# Interface substitutions in an antibody Fv against HDC06929

The starting design is an antibody Fv modelled across helices, strands and loops of HDC06929, a protein from Drosophilinae. Nothing here is measured experimentally: the structures are predicted, and each outcome rests on the model's score for the interface.

Target: MFPDLPQKPPRTLRYVEKAFDLVKSKKHVRDVVILNESGHPVMSTMDREDAVQFSGPFQAIRGRLERGMSKIDPTDELLMLRIRTRTNEVLLVPDSKITLLVVQNAHDYFEK

Starting design: VH: EVTLKESGPALVKPTQTLTLTCTFSGFSLSIKFVNVGWIRQPPGKALEWLANIYTKGSSDYNPSLKNRLTISKDTSKNQVVLTMTNMDPVDTATYYCARVRMSGPSVWGQGTMVTVSS VL: DIQMTQSPSSLSASVGDRVTITCLASEDINKYLAWYQQKPGKAPKLLIYAASTLQSGVPSRFSGSGSGTDYTLTISSLQPEDFATYYCQQKSSRPYTFGGGTKVEIK

In silico complex, binder last:
């Protein structure tokens, strides 16, 4: 979410819990972390220490990307960041005052 | 260092419900911030994953056993509880709890042997 | 379910030997594989995770390699304390399945 935009209303705890359970149940998903607006893990399939260490670099990348996008087109909005590595994919999805971080197997769409 | 210890009955009759408790101890770490899993090992056989419970109490179950398993956290007692219904002699095994990291089960309890017999 | 086939089921070796243990997965597990050591009457101990990353405190004579479906644990120079049963586990998809184990015995 760009800092100049109105903030979306917070998701309810029950909504967040249901979303977490749904995403983690998918076969290709290995880990799920939900971050609050301060970037702290509030739900995770990772131990909290692991979640903090893992999420930090991706939150930093998000921040830099959002600033760069605002200079290119201030009317645009980051909806999803997908990073493909040799061993996995990492998805970062902002949603209102939370952020969803997913570690998953590479999709057949990209790997064949 | 975090240590885990399993507790529960050594002997269970067929059809009864098994309840096992995993107690966390060690420096300052609350189970509300850790993930815990249960794994069993029948005598002389391979390890089998049963269930994980995550930081906010969300859980995952082995699909072959999901109708028989319930896992929960009691953060006030620093304990995780596994319940397994309708026990059968084939469920005889050593039951372990473990702290689950990104690497998988990394710190294990010593295990508790549960025998299911008439 | 992803089936993990571990070989050999047992082996005999002498102190100082190089030992190689393999795990084959029934489908690509993208290096989401761990190796465990278990001594009789004891809980398993994590040795290697992410196929090749050594767990803290584990001696450097242990190494892991592999990708896709084929994975290998190597002990470069077997020590007396290494006689144990070794298990692999995949964490690519639920249920997280283990191999059948490899018992390493003194020759």
């Amino acid at each position: 979410m760009f800092p100049d935009l109105p903030q979306k209303p917070p998701r309810t705890l029950r909504y967040v819990e249901k979303a977490f359970d749904l995403v983690k149940s998918k076969k290709h998903v290995r880990d799920v972390v939900i971050l609050n607006e301060s970037g702290h893990p509030v739900m995770s399939t990772m131990d909290r220490e692991d979640a903090v260490q893992f999420s930090g670099p991706f939150q930093a990348i998000r921040g830099r990307l959002e600033r760069g996008m605002s200079k290119i087109d201030p009317t645009d909005e980051l909806l999803m960041l997908r990073i493909r590595t040799r061993t996995n994919e990492v998805l970062l999805v902002p949603d209102s005052k939370i952020t969803l971080l997913v570690v998953q197997n590479a999709h057949d769409y990209f790997e064949k | 260092e975090v240590t885990l210890k399993e507790s529960g009955p050594a002997l269970v009759k067929p059809t009864q419900t098994l309840t096992l408790t995993c107690t966390f101890s060690g420096f300052s770490l609350s189970i509300k911030f850790v993930n815990v899993g249960w794994i069993r090992q029948p005598p002389g056989k391979a390890l089998e994953w049963l269930a994980n419970i995550y930081t906010k109490g969300s859980s995952d179950y082995n699909p072959s056993l999901k109708n028989r398993l319930t896992i929960s956290k009691d953060t006030s007692k620093n304990q995780v509880v596994l319940t397994m219904t309708n026990m059968d002699p084939v469920d005889t095994a050593t039951y372990y709890c473990a702290r689950v990291r990104m690497s998988g089960p990394s710190v294990w309890g010593q295990g508790t042997m549960v025998t299911v017999s008439s | 379910d992803i089936q993990m086939t571990q070989s050999p089921s047992s082996l005999s070796a002498s102190v100082g030997d190089r030992v190689t243990i393999t795990c084959l997965a029934s489908e690509d597990i993208n290096k989401y594989l761990a190796w465990y050591q278990q001594k009789p009457g004891k809980a398993p101990k994590l040795l290697i995770y992410a196929a090749s990353t050594l767990q803290s405190g584990v001696p450097s004579r242990f190494s892991g390699s592999g990708s896709g479906t084929d994975y290998t644990l190597t002990i470069s120079s077997l020590q007396p304390e290494d006689f144990a049963t070794y298990y692999c586990q995949q964490k690519s998809s639920r249920p997280y399945t283990f191999g059948g184990g490899t018992k390493v015995e003194i020759k």

Binder residues carry the prefix H: (heavy chain) or L: (light chain), and target residues have none. Numbering runs sequentially along each chain.

The heavy chain's CDR-H1 and CDR-H2 lie along the target from Met43 to Arg48, and CDR-H2 also reaches Phe20, Asp21 and Lys24. In CDR-H3, H:Arg99 and H:Arg101 pair with acidic Asp47, Glu49 and Asp50, while H:Met102 rests against Met46 and Phe54. The light chain meets the region around Arg30, Thr87 and Asn88.

## 1. H:Phe33 and H:Lys56

The candidate changes H:phenylalanine 33 to glutamate and H:lysine 56 to glycine. The original residues lie against Arg48 and Met43, respectively. Predicted affinity rises sharply, and this becomes the running best.

H:Glu33 stays against Arg48 and adds a hydrogen bond between their backbones, while H:Gly56 only grazes Val42 and Met43. An acid beside arginine plausibly helps, but removing the lysine may also matter.

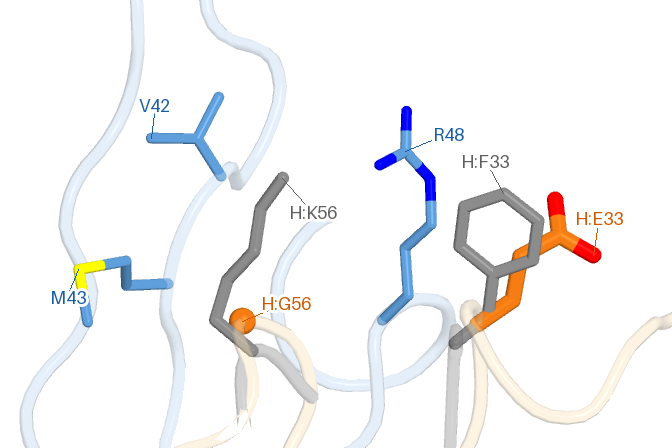
H:Phe33 to glutamate and H:Lys56 to glycine near Val42, Met43 and Arg48, with old side chains gray, new ones orange and target residues blue. Each close-up shows one of several predicted models, with close polar atoms joined by dashes; the discussion ignores those that don't recur across predictions.

## 2. H:Tyr54 and H:Thr55

H:tyrosine 54 to phenylalanine is paired with H:threonine 55 to proline. The tyrosine contacts Lys24 and Thr45, and the threonine hydrogen-bonds to the Ser44 backbone. The pair is inferior by the score and is dropped.

H:Phe54 keeps the ring's contacts, but H:Pro55 sits against Met46 and Asp47 without bonding to Ser44. Proline lacks both a backbone NH and a hydroxyl, a likely cost, though neither substitution is tested alone.

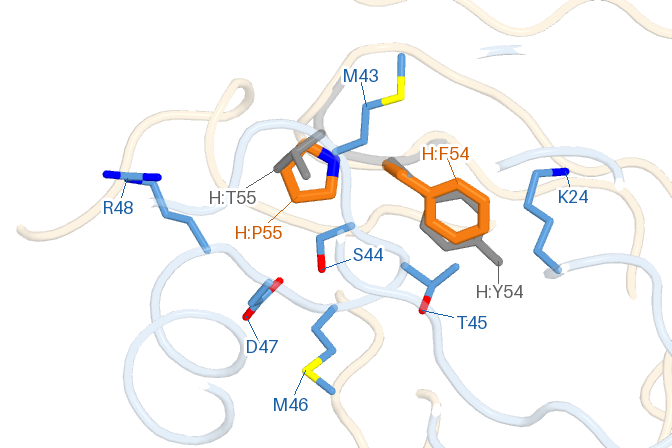
H:Tyr54 to phenylalanine and H:Thr55 to proline, with Lys24 and Met43 through Arg48.

## 3. H:Val34

The substitution H:valine 34 to asparagine alters a residue resting on Asp47. It comes out behind in the prediction, so valine stays.

H:Asn34 hardly reaches Asp47. The lost packing may outweigh a new salt bridge from H:Arg101 to that aspartate.

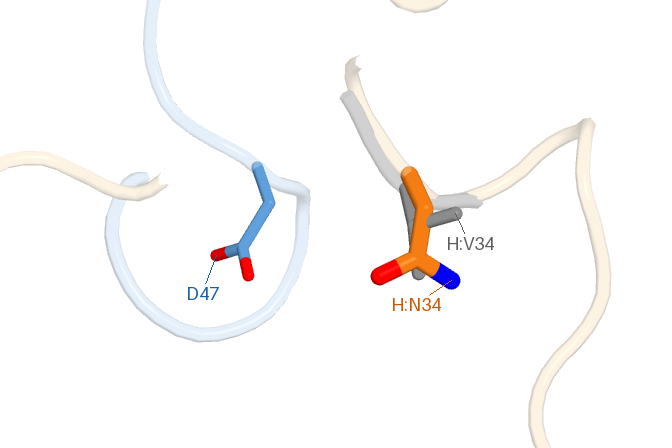
H:Val34 to asparagine beside Asp47.

## 4. H:Asn35, H:Gly56 and L:Ser92

This candidate combines H:asparagine 35 to valine, H:glycine 56 to tryptophan and L:serine 92 to tyrosine. The asparagine hydrogen-bonds to Thr45, Met46 and Asp47; the other two only brush the target. Predicted affinity is essentially unchanged, and the running best stands.

H:Val35 contacts Met46 and Asp47, H:Trp56 reaches Leu13, Glu17 and Met43, and L:Tyr92 meets Asn105. Added packing may offset the lost hydrogen bonds.

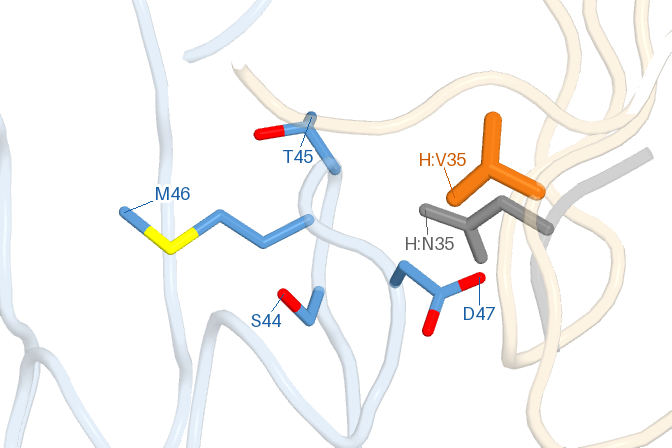
H:Asn35 to valine beside Ser44 through Asp47.

## 5. H:Thr55

Changing H:threonine 55 to leucine replaces a residue that bonds to the Ser44 backbone through both its hydroxyl and its main chain. By the model, the candidate is more likely to bind, and it becomes the running best.

H:Leu55 keeps the main-chain bond and nestles against Val42, Met43, Ser44 and Arg48. Covering this partly nonpolar surface appears to be worth more than the hydroxyl's bond.

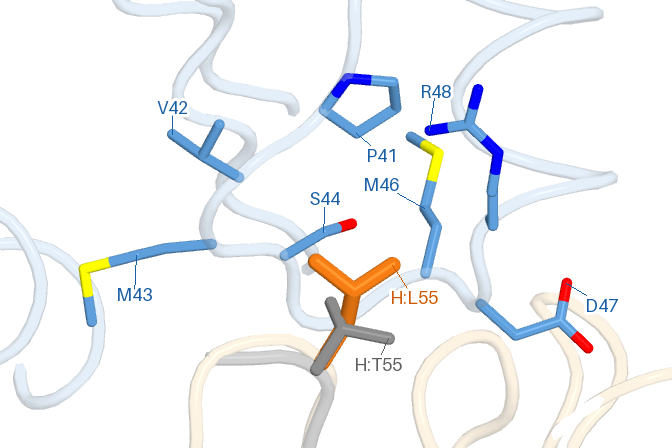
H:Thr55 to leucine, with Pro41 through Ser44 and Arg48.

## 6. L:Ser93

The substitution is L:serine 93 to asparagine, at a position that grazes Lys27. The prediction is about level, and serine is retained.

H:Asn93 lies more closely against Lys27, but this contact seems to contribute little.

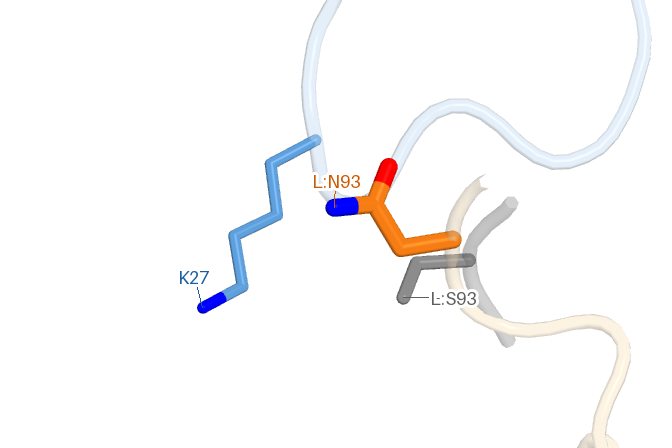
L:Ser93 to asparagine beside Lys27.

## 7. H:Glu33, H:Ser58 and H:Met102

The candidate takes H:glutamate 33 to aspartate, H:serine 58 to isoleucine and H:methionine 102 to isoleucine. In the running best, the glutamate forms a salt bridge with Arg48, and the serine touches Phe20 and hydrogen-bonds to Asp21 and Lys24. The methionine contacts Met46, Asp50 and Phe54. Predicted affinity falls steeply, and none is kept.

The shorter H:Asp33 scarcely reaches Arg48, H:Ile58 trades its hydrogen bonds for contact with Glu17 and Met43, and H:Ile102 loses Phe54. Any of these losses could contribute.

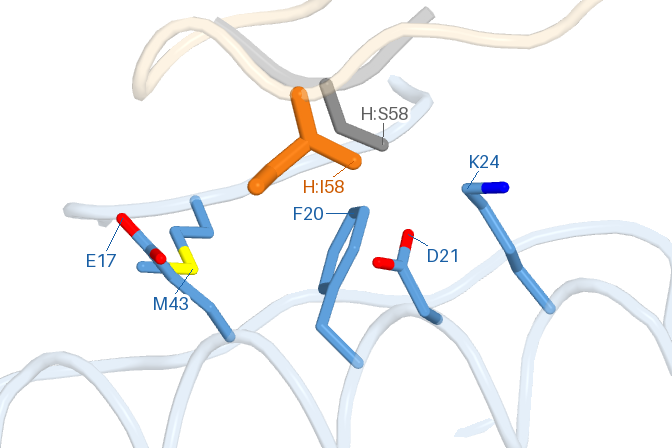
H:Ser58 to isoleucine among Glu17, Phe20, Asp21, Lys24 and Met43.

## 8. H:Leu55 and H:Gly56

H:leucine 55 to valine accompanies H:glycine 56 to lysine. The leucine covers Val42 through Ser44 and Arg48, while the glycine skims Val42 and Met43. The candidate is far inferior by the score and is discarded.

The model cannot place it reliably, so its contacts are unknown. Shorter reach at H:55 and the returning lysine are both possible causes. Bulk alone at H:56 seems less likely, since candidate 4 accommodates tryptophan.

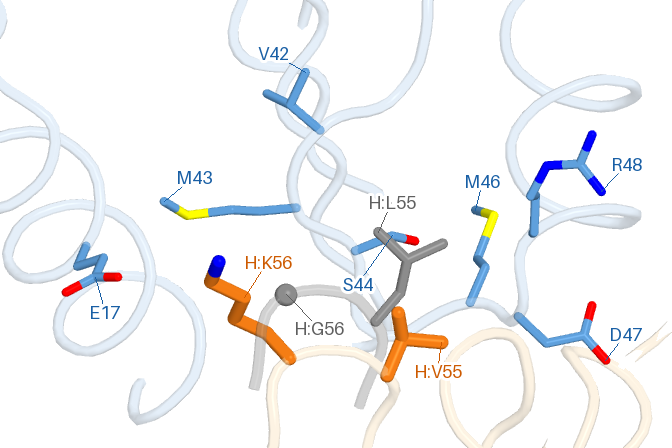
H:Leu55 to valine and H:Gly56 to lysine, with Glu17, Val42, Met43, Ser44 and Arg48.

## 9. H:Val100, H:Met102 and L:Asn30

The substitutions are H:valine 100 to histidine, H:methionine 102 to arginine and L:asparagine 30 to threonine. The valine brushes Asp47, the methionine lies on Met46, Asp50 and Phe54, and the asparagine bonds to the Thr87 backbone. The candidate roughly ties with the running best, which stays.

H:Arg102 preserves methionine's contacts and adds a salt bridge to Asp31, suggesting that either long side chain fits. H:His100 remains peripheral, and L:Thr30 bonds to Arg30 instead of Thr87.

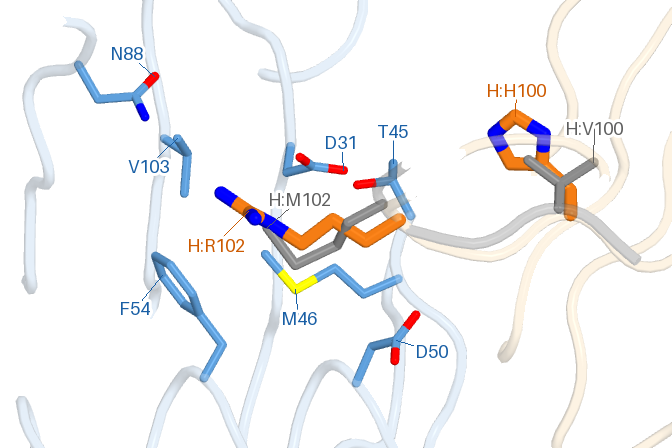
H:Met102 to arginine and H:Val100 to histidine, with Asp31, Thr45, Met46, Asp50 and Phe54.

## 10. H:Asn35 and L:Ser93

Here H:asparagine 35 to serine joins L:serine 93 to tyrosine. H:Asn35 bonds to the Thr45 and Met46 backbones, and L:Ser93 grazes Lys27. By the model, binding is about equally likely, and neither is adopted.

H:Ser35 keeps only the Thr45 bond, while L:Tyr93 leans on Lys27 and His28. The effects may be small or may cancel.

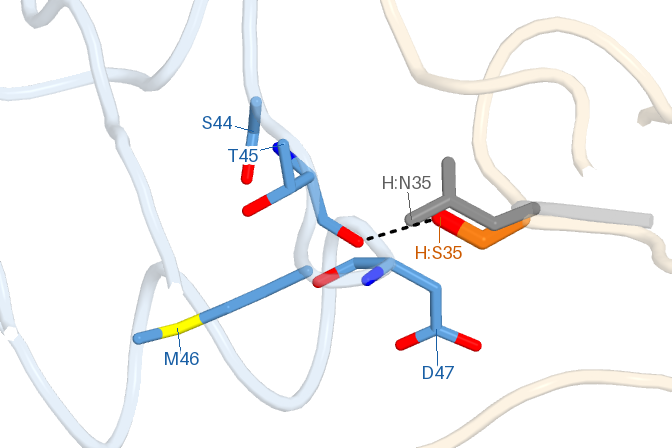
H:Asn35 to serine beside Ser44 through Asp47.

## 11. H:Ser28, H:Pro105 and L:Pro95

This candidate changes H:serine 28 to proline, H:proline 105 to leucine and L:proline 95 to leucine. None of the old residues touches the target consistently. The result is superior by the score, and all three enter the running best.

The new residues also make no lasting contact. L:Arg94 gains a bond to the Val29 backbone and settles against Lys24 despite their like charges. Meanwhile, H:Tyr54 leaves Lys24, and L:Glu27 loses a salt bridge to Lys27. These contacts do not clearly explain the gain; adding and removing prolines may reshape the loops.

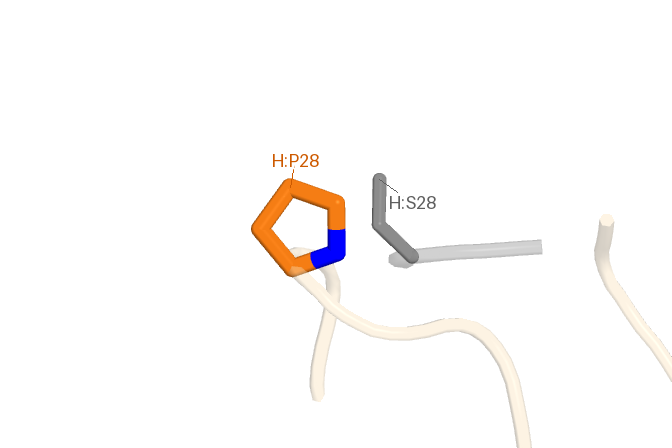
H:Ser28 to proline, with no target residue near enough to draw.

## 12. H:Ser59, L:Tyr32 and L:Ser92

H:serine 59 to glycine is combined with L:tyrosine 32 to leucine and L:serine 92 to glycine. H:Ser59 bonds to Lys24 through its backbone, L:Tyr32 hydrogen-bonds to Arg30 and Asn88, and L:Ser92 skims Arg30. Predicted affinity holds about steady, leaving the running best in place.

H:Gly59 keeps the backbone bond, L:Leu32 still rests on Arg30, and L:Gly92 stays marginal. The tyrosine's hydrogen bonds appear dispensable in this combination.

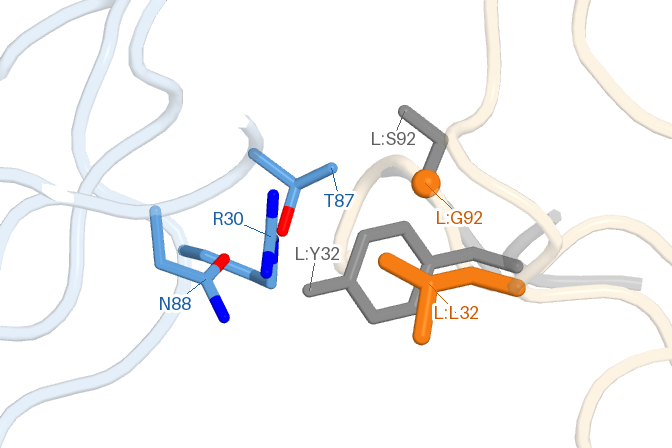
L:Tyr32 to leucine and L:Ser92 to glycine near Arg30, Thr87 and Asn88.

## 13. H:Tyr54

The substitution H:tyrosine 54 to asparagine replaces a ring lying against Thr45. The model rates this candidate less likely to bind, and tyrosine remains.

H:Asn54 still touches Thr45, but hydrogen bonds from H:Asn35 to Asp47 and from L:Arg94 to Arg30 disappear. The ring may help position the surrounding loops.

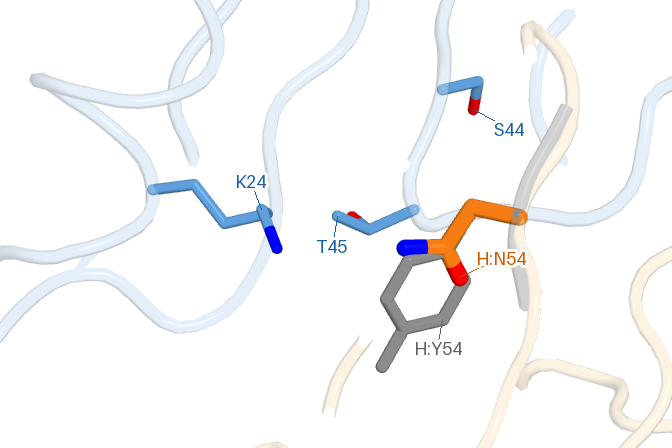
H:Tyr54 to asparagine near Lys24, Ser44 and Thr45.

## 14. H:Ser58

The candidate changes H:serine 58 to aspartate. The serine touches Phe20 and hydrogen-bonds to Asp21. The variant comes out far behind in the prediction and is not kept.

No dependable binding arrangement emerges. Repulsion from Asp21 is plausible, as is loss of the serine's hydrogen bond, which candidate 7 also lacks.

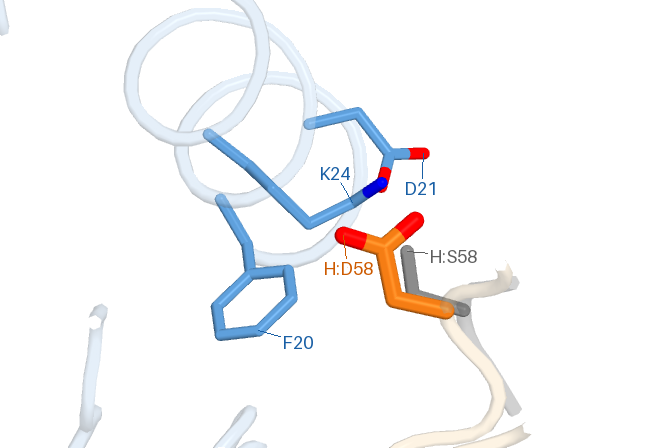
H:Ser58 to aspartate, overlaid on the earlier design's pose, with Phe20, Asp21 and Lys24.

## 15. H:Ser59

Changing H:serine 59 to tyrosine alters a residue whose backbone bonds to Lys24. The score hardly moves, so serine stays.

H:Tyr59 keeps that bond, and H:Leu29 gains contact with Glu49. Together with glycine in candidate 12, this suggests that the side chain matters little here.

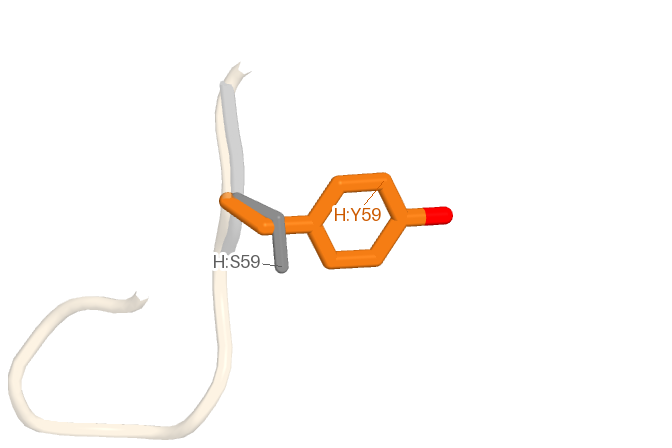
H:Ser59 to tyrosine, with no target residue within drawing range.

## 16. H:Leu55 and L:Ser92

H:leucine 55 to tryptophan is paired with L:serine 92 to glutamine. The leucine contacts Pro41 through Met43 and Arg48 and shares a backbone bond with Ser44; the serine grazes Arg30. Predicted affinity falls, and both are dropped.

H:Trp55 spreads more widely and bonds to the Met46 backbone but loses the Ser44 bond. L:Gln92 hydrogen-bonds to Arg30 and Asn105. The large ring may disturb the backbone pairing, although the glutamine's effect cannot be separated.

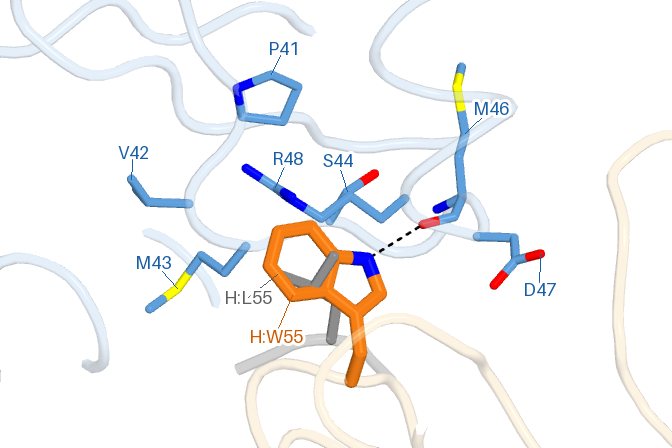
H:Leu55 to tryptophan, with Pro41 through Ser44 and Met46 through Arg48.

## The overall best design

Candidate 11 ranks highest, far ahead of the start and with a confidently predicted interface. It carries H:Glu33 and H:Gly56 from candidate 1, H:Leu55 from candidate 5, and its own H:Pro28, H:Leu105 and L:Leu95.

Final design: VH: EVTLKESGPALVKPTQTLTLTCTFSGFPLSIKEVNVGWIRQPPGKALEWLANIYLGGSSDYNPSLKNRLTISKDTSKNQVVLTMTNMDPVDTATYYCARVRMSGLSVWGQGTMVTVSS VL: DIQMTQSPSSLSASVGDRVTITCLASEDINKYLAWYQQKPGKAPKLLIYAASTLQSGVPSRFSGSGSGTDYTLTISSLQPEDFATYYCQQKSSRLYTFGGGTKVEIK

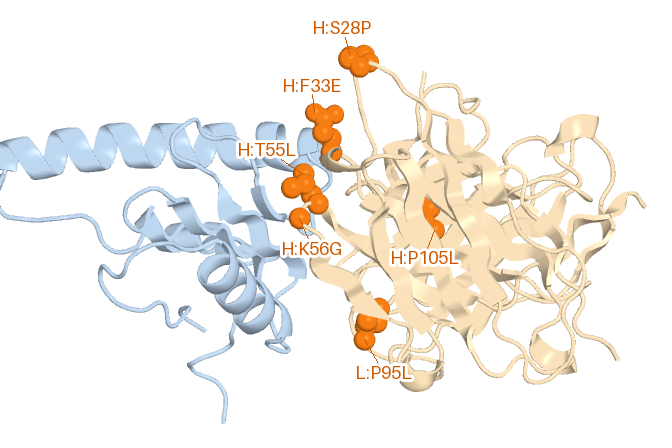
The whole final complex, with the target pale blue, the binder pale orange and side chains that differ from the start as orange spheres.

## What the target wants from a binder

The predictions favor a close heavy-chain fit from Pro41 to Arg48 and at Asp21. Single substitutions support nonpolar leucine at H:55, paired with the Ser44 backbone, valine at H:34 against Asp47, an aromatic ring at H:54 and a small, neutral hydrogen-bonding residue at H:58. Combined substitutions suggest, less firmly, an acid at H:33 long enough to reach Arg48, glycine rather than lysine at H:56, and a long side chain at H:102 reaching Phe54.

H:Arg99 and H:Arg101 complement the acidic patch, H:Asp60 pairs with Lys24, and L:Arg94 bonds to the target backbone, although none of these is varied. Changes at H:35, H:59, L:32 and L:93 appear tolerated.

The predictions disfavor aspartate at H:58 and asparagine at H:34 or H:54. Candidates with proline, valine or tryptophan at H:55 also fall behind, each alongside another substitution. Extra contacts alone do not reliably raise predicted affinity.